# Notebook: a strand-and-loop minibinder against an exonuclease domain

The target was an exonuclease domain-containing protein from Sphaerotilaceae, and the binder a 63-residue minibinder. The site posed a mixed chemical problem: an aromatic helical patch beside a strand edge where acidic and basic side chains alternated within a few residues. A binder had to bury greasy surface while keeping its charges in order. Every structure and binding outcome here was computed, not measured, and may be mistaken.

Target sequence: MSVAVLPAASPVLAPTILDLEASGFGRGSYPIEIGFVEAGGLPFCSLIQPAPEWEHWDEGAEALHGITRELLLRHGRPREWVVDELNHRLAGQTVYSDSWGHDYPWMSKLFDSVGRLPRFRIEDLRRLLSEDEALRWNAVQQEVRAEAKLRRHRASADAKVLQMTLMRLKHGPLTPTASLDGRSPGDFGNCG

Starting binder sequence: EKLSLTDFPPLKKPYLFISKKVYIEIMLLRDEDGKKYVAIIVQDKEKGSYILPIKPLEEVLKQ

Computed backbone of the complex, before any changes:
Amino acid sequence: MSVAVLPAASPVLAPTILDLEASGFGRGSYPIEIGFVEAGGLPFCSLIQPAPEWEHWDEGAEALHGITRELLLRHGRPREWVVDELNHRLAGQTVYSDSWGHDYPWMSKLFDSVGRLPRFRIEDLRRLLSEDEALRWNAVQQEVRAEAKLRRHRASADAKVLQMTLMRLKHGPLTPTASLDGRSPGDFGNCG
Amino acid sequence: EKLSLTDFPPLKKPYLFISKKVYIEIMLLRDEDGKKYVAIIVQDKEKGSYILPIKPLEEVLKQ
């Protein structure tokens, strides 16, 4: 005869994941797109119109992210607007990135360019992983990507894949929601 | 003056050290003149993320 009731599993809120695309690697490189996903799953992203003195451009990076300099100049949002939106949406949060070593300096460059301080912290998502989860990360991420059928790198889509990978590691496979992609497939590079 | 990870393309995938307390990435980098550097990025479970000063490879090898 059983004398105990098993505890119910509690959901853990997904951490906010942030991702950046840049003009490439190199001196003078700068962020060109920022995206994030909070708990609740709806993506946000924006192209970032470069400062006039931001002239770096890497054709190899363009081949990867699919954002031309023409698209960036035409559809990028003002840096001040992007920074203020980030602070508004993310104030008081710690957000997580899979490439803190690059995303932190690029984020700092953006904020410095408009004389603002971030109202949120950025950390590497590997801080959230156990040793076993870190070792399994790549395999689980590959599973998530295959199931999501994401076609190209976009900052918000990449942030969503990272968030789903983390949650699968923490809680095992879950029934996927239908909202893995952004709102408009043809508009992935212009999220503002 | 101060080197940033974003200044350089990586030469290859990072070397990884994974433990209960830290996750460490060791990256080889090359500048446009071909000089090589080492970057060490630390994800400390308690102290947060940080990067050690980026150093020329030759200095690292001398200890």
């Amino acid at each position: 005869m059983s004398v105990a009731v098993l505890p119910a599993a509690s959901p853990v809120l997904a951490p906010t994941i942030l991702d950046l695309e840049a003009s490439g690697f190199g001196r003078g490189s700068y962020p060109i797109e920022i995206g994030f996903v909070e708990a609740g799953g709806l993506p946000f992203c924006s192209l970032i119109q470069p400062a006039p003195e931001w002239e770096h451009w890497d054709e190899g990076a363009e081949a990867l992210h699919g954002i031309t300099r023409e698209l960036l100049l035409r559809h990028g949002r003002p840096r001040e607007w992007v920074v203020d939106e980030l602070n508004h949406r993310l104030a008081g949060q710690t957000v997580y990135s899979d490439s803190w070593g690059h995303d932190y300096p690029w984020m700092s460059k953006l904020f410095d360019s408009v004389g603002r301080l971030p109202r949120f912290r950025i950390e590497d998502l590997r801080r959230l992983l156990s040793e076993d989860e870190a070792l399994r990360w790549n395999a689980v991420q590959q599973e998530v990507r295959a199931e999501a059928k994401l076609r190209r790198h976009r900052a918000s889509a990449d942030a969503k894949v990272l968030q789903m990978t983390l949650m699968r590691l923490k809680h095992g496979p879950l029934t996927p929601t239908a909202s893995l992609d952004g709102r408009s497939p043809g508009d992935f590079g212009n999220c503002g | 003056e101060k080197l940033s990870l974003t200044d350089f393309p990586p030469l290859k995938k990072p070397y990884l050290f994974i433990s209960k307390k830290v996750y460490i990435e060791i990256m080889l980098l090359r500048d446009e003149d071909g000089k090589k550097y080492v970057a060490i990025i630390v994800q400390d479970k308690e102290k947060g993320s940080y990067i050690l000063p980026i150093k020329p490879l030759e200095e690292v090898l001398k200890q």

On the target, W100, G101, H102, P105 and W106 formed the helical patch, with F25 to S29 in a loop next to it. E123 and D124 lay on the strand, followed by R126, R127, L129 and S130, then E131 and A134 on another helix.

The starting binder met this surface in three places. Its N-terminal loop (L5, T6, D7, P9, P10) covered the target's F25 loop and helical patch. I18 and Y23, on its first two strands, faced R126, E131 and A134. Q43, D44, K45, S49 and I51, on or beside strands 3 and 4, ran along the target's strand edge and W100. This design was the first current lead.

## P10K/M27K

P10K/M27K vs. the current lead: far weaker, by prediction. The lead was kept. P10, in the binder's N-terminal loop, had packed against the target's F25, while M27, on strand 2, had only grazed H102. The model could not place the variant reliably, so no new contacts could be read. One inference is that charged lysine was a poor replacement for a nonpolar residue against F25, but the two mutations were not separated.

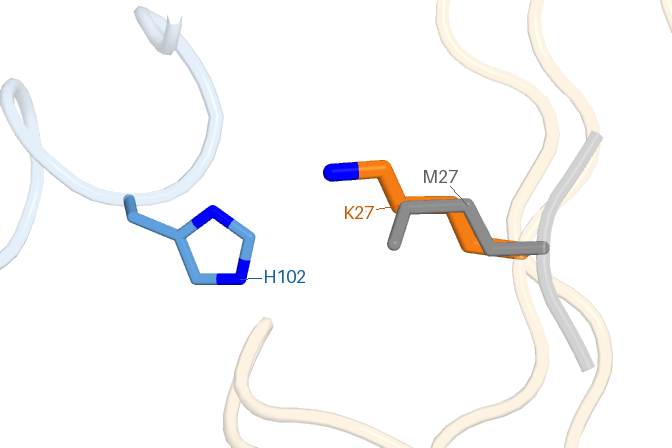
M27K near the target's H102, with the variant laid onto the earlier design's pose; old side chain gray, new one orange, target residues blue. Dashes in these pictures mark polar contacts in a single prediction; the text goes by what most predictions agree on, which may be fewer bonds.

## S49A

The model suggested that S49A left affinity for the target lower than before, so the lead stood. S49, on strand 4, had packed on W100 and hydrogen-bonded to E123 through both its backbone and its side chain; the side chain also bonded to the backbone of D124. A49 kept the W100 packing and the backbone bond, but both side-chain bonds were gone. Nearby, K45 gained a bond to R127's backbone as D44 lost its own to R127. The likely reason is simple: alanine has no hydroxyl to satisfy this polar edge.

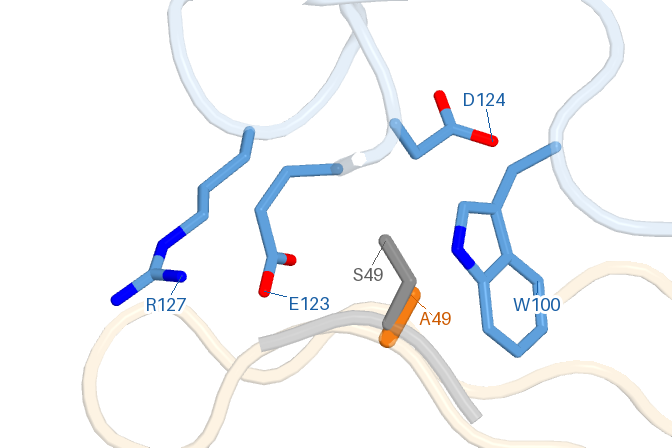
S49A beside the target's W100, E123, D124 and R127.

## Q43F/S49T

Versus the current lead, Q43F/S49T was predicted to bind worse, and it was set aside. Q43, on strand 3, had packed on the target's D124; F43 reached R126 as well. T49 kept every hydrogen bond S49 had made and added packing on E123 and D124. The binder's E25 also moved out of its unfavorable closeness to D124, where two negative charges had faced each other. On paper these were gains, so the contacts do not explain the loss, nor do they show which mutation caused it.

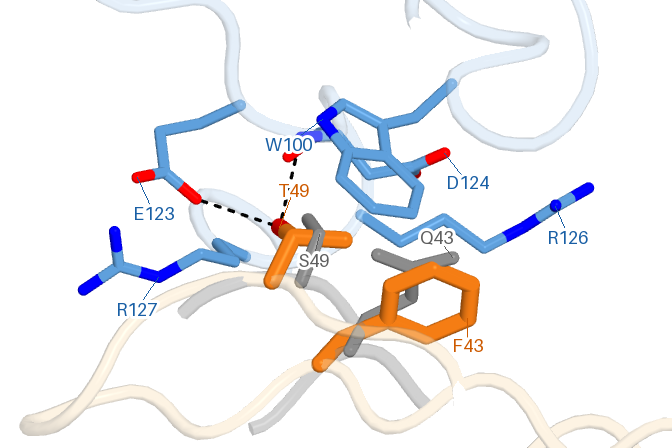
Q43F and S49T beside the target's W100, E123, D124, R126 and R127.

## I41V/K45E

Where I41V/K45E was made, the binder's predicted affinity slipped a long way, and the lead was retained. I41, on strand 3, had made only slight contact with W100. K45, in the loop after that strand, had done more: its backbone hydrogen-bonded to R127, its side chain packed on the same arginine, and that side chain also bonded to the backbone of L129. The variant had no dependable modelled pose. Reversing the charge at K45 may have cost the L129 bond, though I41V was changed too.

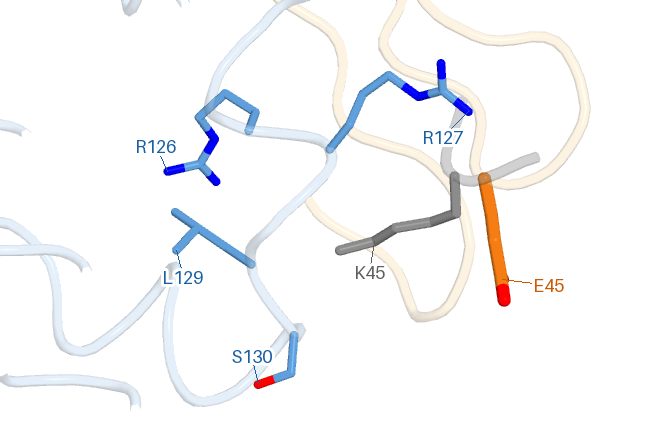
K45E near the target's R126, R127, L129 and S130.

## T6Y

With T6Y, predicted binding weakened sharply, and the lead did not change. T6, in the N-terminal loop, had sat at a crowded point. Its backbone hydrogen-bonded to G26 and S29 in the target's loop, while the residue packed on H102, P105 and W106. No trustworthy placement came back for Y6. With only one mutation made, the loss belonged to this position; the probable cause is size, since tyrosine is far bulkier than threonine.

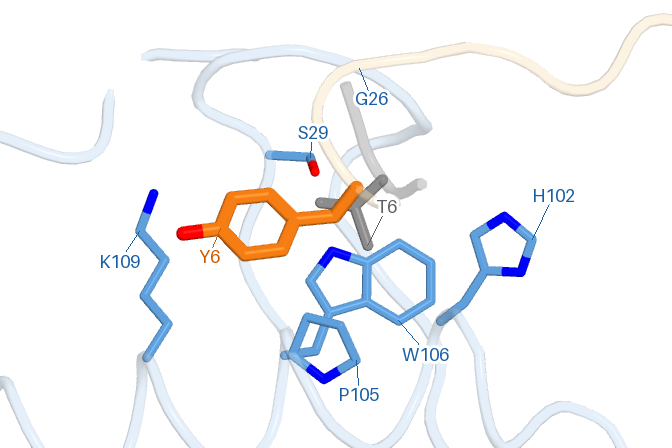
T6Y among the target's G26, S29, H102, P105, W106 and K109.

## K20R/K45E

Predicted affinity after K20R/K45E stood far below that of the current lead, which was kept. K20, in the loop between strands 1 and 2, had only brushed the target's E131, and arginine would have preserved its positive charge. K45 had again supplied the bonds to R127 and L129 along with the packing on R127. The variant's pose was too uncertain to interpret. K45E was now common to two failed pairs, which made it the likelier culprit, though neither pair isolated it.

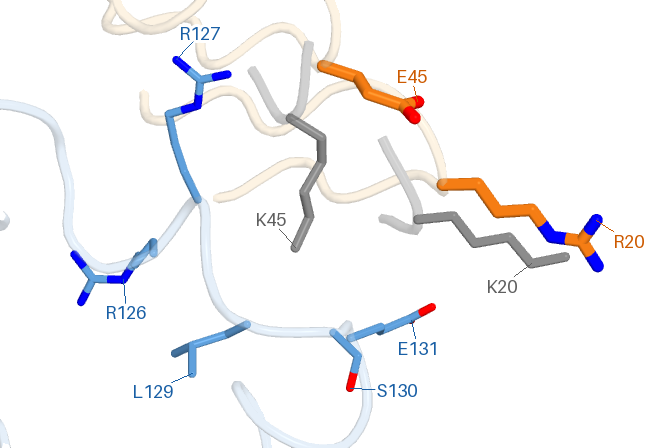
K20R and K45E near the target's R126, R127, L129, S130 and E131.

## Q43I

Q43I vs. the current lead: stronger, by prediction. It became the new lead. Q43 had packed on D124 alone, whereas I43 packed on D124, R126 and R127. The E25–D124 like-charge approach also disappeared, but it had done so in the weaker Q43F/S49T variant, so that relief was not enough by itself. The better inference is that a nonpolar side chain made fuller use of the surface along this strand than polar glutamine did.

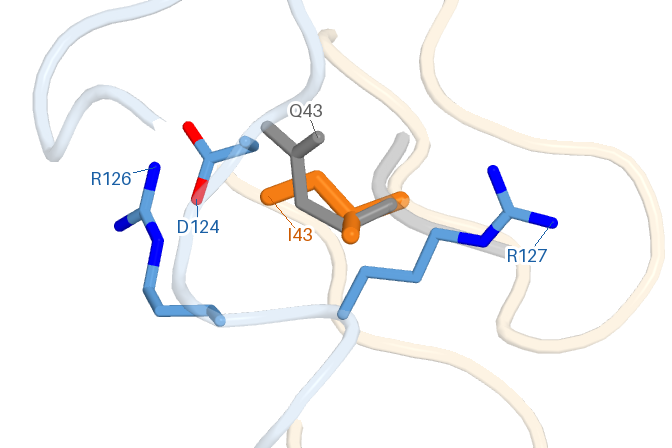
Q43I beside the target's D124, R126 and R127.

## L5P/E32D

The model suggested that L5P/E32D left affinity for the target higher than before, and both mutations were carried forward. L5, in the N-terminal loop, had packed on G101 and H102; P5 kept only G101. E32, in the loop between strands 2 and 3, had no steady target contact in this lead, and neither did D32. The gains lay elsewhere: D7 formed a backbone-to-backbone hydrogen bond with the target's R27, F8 packed on R27, and K20's backbone bonded to E131. S49 lost its bond to D124's backbone. The new loop contacts plausibly helped, but credit could not be split between the mutations.

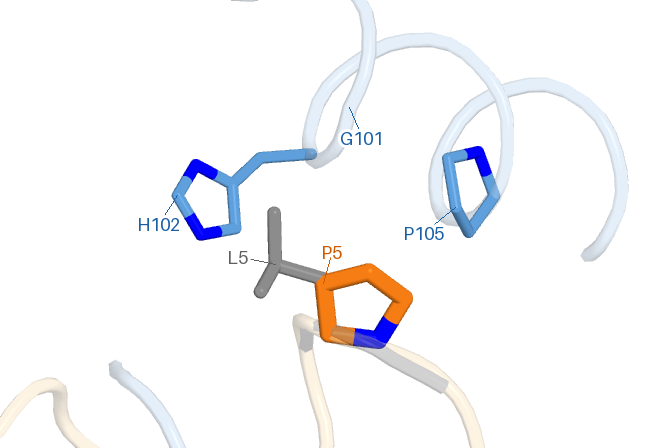
L5P near the target's G101, H102 and P105.

## Y50R/I51Q

Versus the current lead, Y50R/I51Q was predicted to bind about equally well, so the lead stayed in place. Both residues lay on strand 4. Y50 had only skimmed W100, and R50 did the same. I51 had packed on W100, while Q51 made just slight contact. S49 recovered its bond to D124's backbone, and F8 lost its packing on R27. These small gains and losses may have cancelled out.

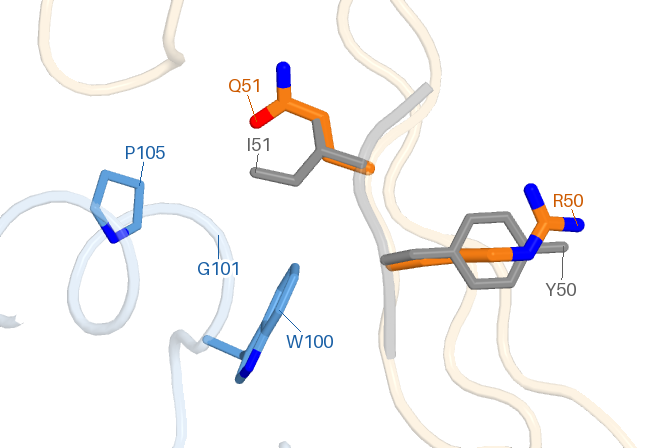
Y50R and I51Q near the target's W100, G101 and P105.

## E1Q/Y50R

Where E1Q/Y50R was made, predicted affinity slipped severely, and the lead was unchanged. E1, at the binder's N-terminus, had formed a salt bridge with the target's R27. Glutamine is neutral and could not keep that charge pairing. Y50 had touched W100 only lightly. The model settled on no reliable pose, so the lost salt bridge is a reasonable suspect rather than an observed cause.

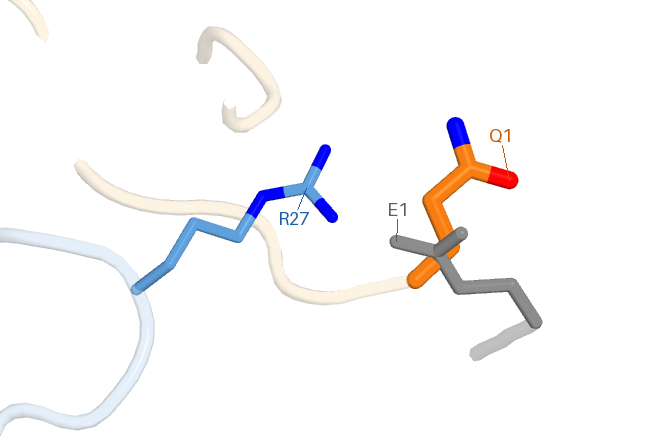
E1Q near the target's R27, with the variant laid onto the earlier design's pose.

## Y23V/K45D

With Y23V/K45D, predicted binding weakened greatly, and the lead was kept. Y23, on strand 2, had packed on R126 and A134, and its side chain had hydrogen-bonded to the backbone of S130. V23 made only slight contact with R126 and R127. D45 gained a salt bridge with R127 but lost K45's bonds to R127 and L129. The backbone bonds from K20 to E131 and from D44 to R127 went as well. Valine was probably too small to fill tyrosine's place, and the new salt bridge did not make up for the combined losses.

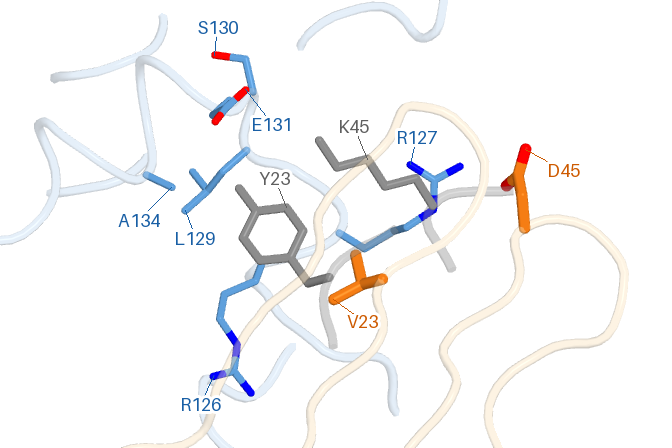
Y23V and K45D near the target's R126, R127, L129, S130, E131 and A134.

## Y50R

Predicted affinity after Y50R stood level with that of the current lead, which was retained. R50 touched W100 as lightly as Y50 had, and the neighboring I51 gained packing on P105. A residue with so little contact had little to lose. This variant also isolated one half of E1Q/Y50R: since Y50R alone was tolerated, suspicion for that earlier collapse shifted toward E1Q.

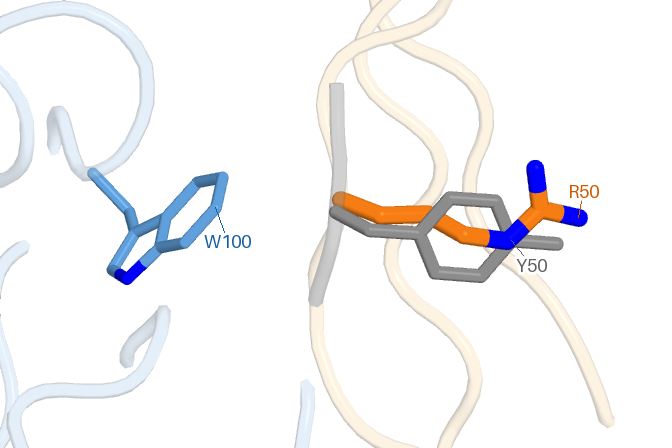
Y50R beside the target's W100.

## P5V/I18E

P5V/I18E vs. the current lead: far weaker, by prediction. The lead stood. V5 exchanged P5's packing on G101 for packing on H102. I18, on strand 1, had rested against the target's E131, and E18 still did, now placing acid against acid. Y23 lost both its bond to S130's backbone and its packing on A134, and K20 lost its backbone bond to E131; a new backbone bond from E46 to R127 was the only gain. Charge repulsion at E131 is the likeliest reason, although P5V may have contributed.

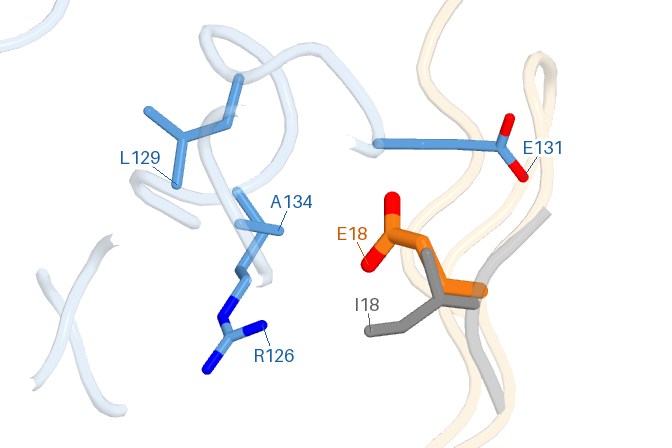
I18E near the target's R126, L129, E131 and A134.

## S4F/P5D

The model suggested that S4F/P5D left affinity far lower than before, so the lead was not replaced. S4 had made slight contact with P105, and P5 had packed on G101. The variant could not be placed with confidence. A bulky ring and a new negative charge had entered neighboring positions in a close-fitting loop; either could have disrupted it, and nothing here tells them apart.

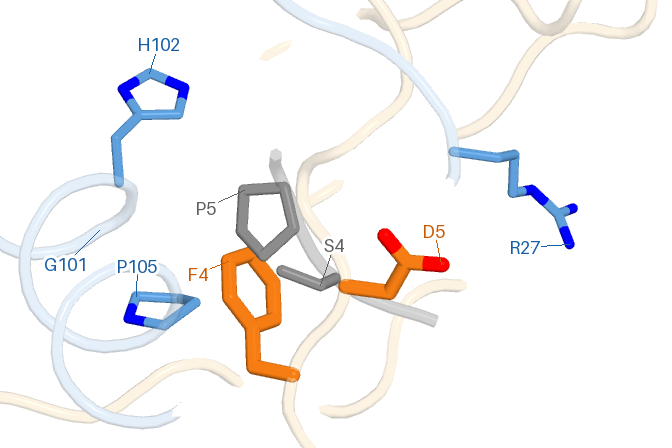
S4F and P5D near the target's R27, G101, H102 and P105, with the variant laid onto the earlier design's pose.

## S19A/Y23F

Versus the current lead, S19A/Y23F was predicted to bind better, and it became the new lead. S19, beside strand 1, had only grazed E131, and A19 did no more. F23 gave up tyrosine's bond to S130's backbone but packed on L129 as well as R126 and A134. S49 regained its bond to D124's backbone, while K20 lost its bond to E131 and E25 again came close to D124. The inference is that a wholly nonpolar ring suited this pocket, with any share due to S19A unresolved.

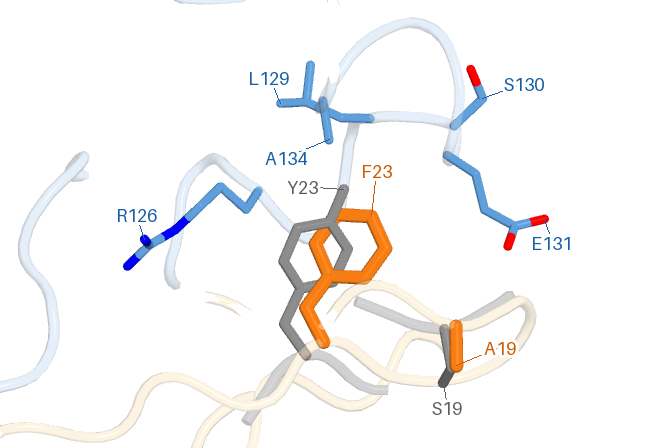
S19A and Y23F near the target's R126, L129, S130, E131 and A134.

## K20L/F23L

Where K20L/F23L was made, predicted affinity slipped far, and the lead was kept. L20 touched E131 as slightly as K20 had. F23 had packed on R126, L129 and A134, but L23 held only R126. Around it, L16 lost its packing on R126 and I18 its packing on A134. Leucine is nonpolar but lacks the aromatic ring, which probably left the pocket underfilled; K20L could also have played a part.

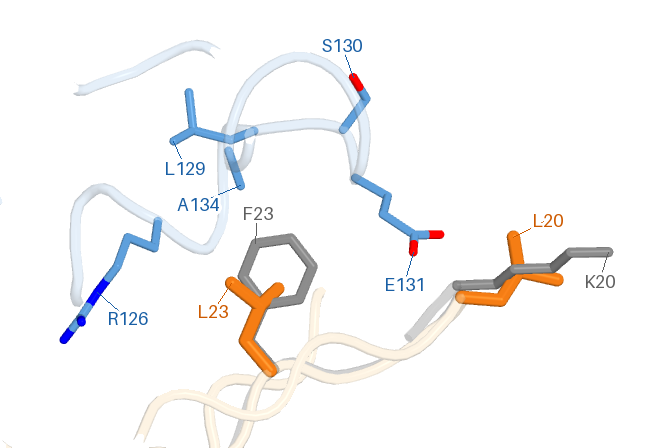
K20L and F23L near the target's R126, L129, S130, E131 and A134.

## The overall best design

The best design was the lead set by S19A/Y23F. It carried L5P, S19A, Y23F, E32D and Q43I, and was predicted to bind far better than the starting binder.

Final binder sequence: EKLSPTDFPPLKKPYLFIAKKVFIEIMLLRDDDGKKYVAIIVIDKEKGSYILPIKPLEEVLKQ

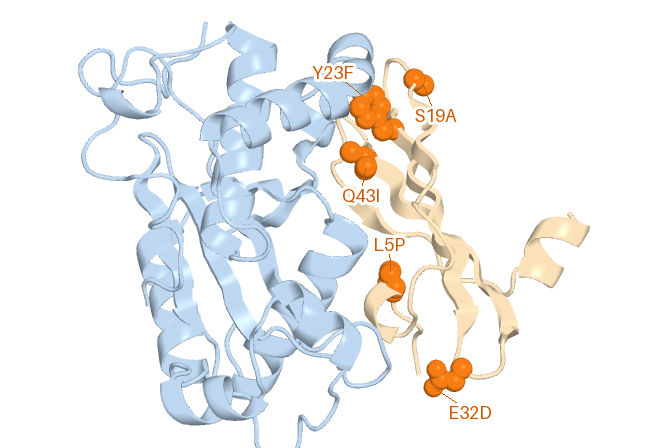
The whole final complex, with the target pale blue, the binder pale orange, and the side chains that differ from the start shown as orange spheres.

## What this target wants from a binder

The predictions favor a compact N-terminal loop. T6 should stay small against H102, P105 and W106, with its backbone bonded to G26 and S29. Proline served well at position 5, and P9 and P10 covered F25. Charge at 5 or 10 appeared only in failed pairs, so avoiding it is sensible but unproven. An acid at position 1 may help by pairing with R27.

Around R126, L129 and A134, the predictions favor a large aromatic at position 23, with phenylalanine in the best design; both smaller aliphatic replacements came in failed pairs. Position 18 should probably stay nonpolar, since an acid there would face E131.

Along the strand edge, isoleucine at 43 is the clearest single gain, and size alone does not explain it, because the larger phenylalanine came in a weaker pair. Serine at 49 earns its place through side-chain bonds to E123 and D124. Lysine at 45 is best kept: acids there failed in every pair tried, even when one formed a salt bridge with R127. Position 50 tolerates change and offers little to gain.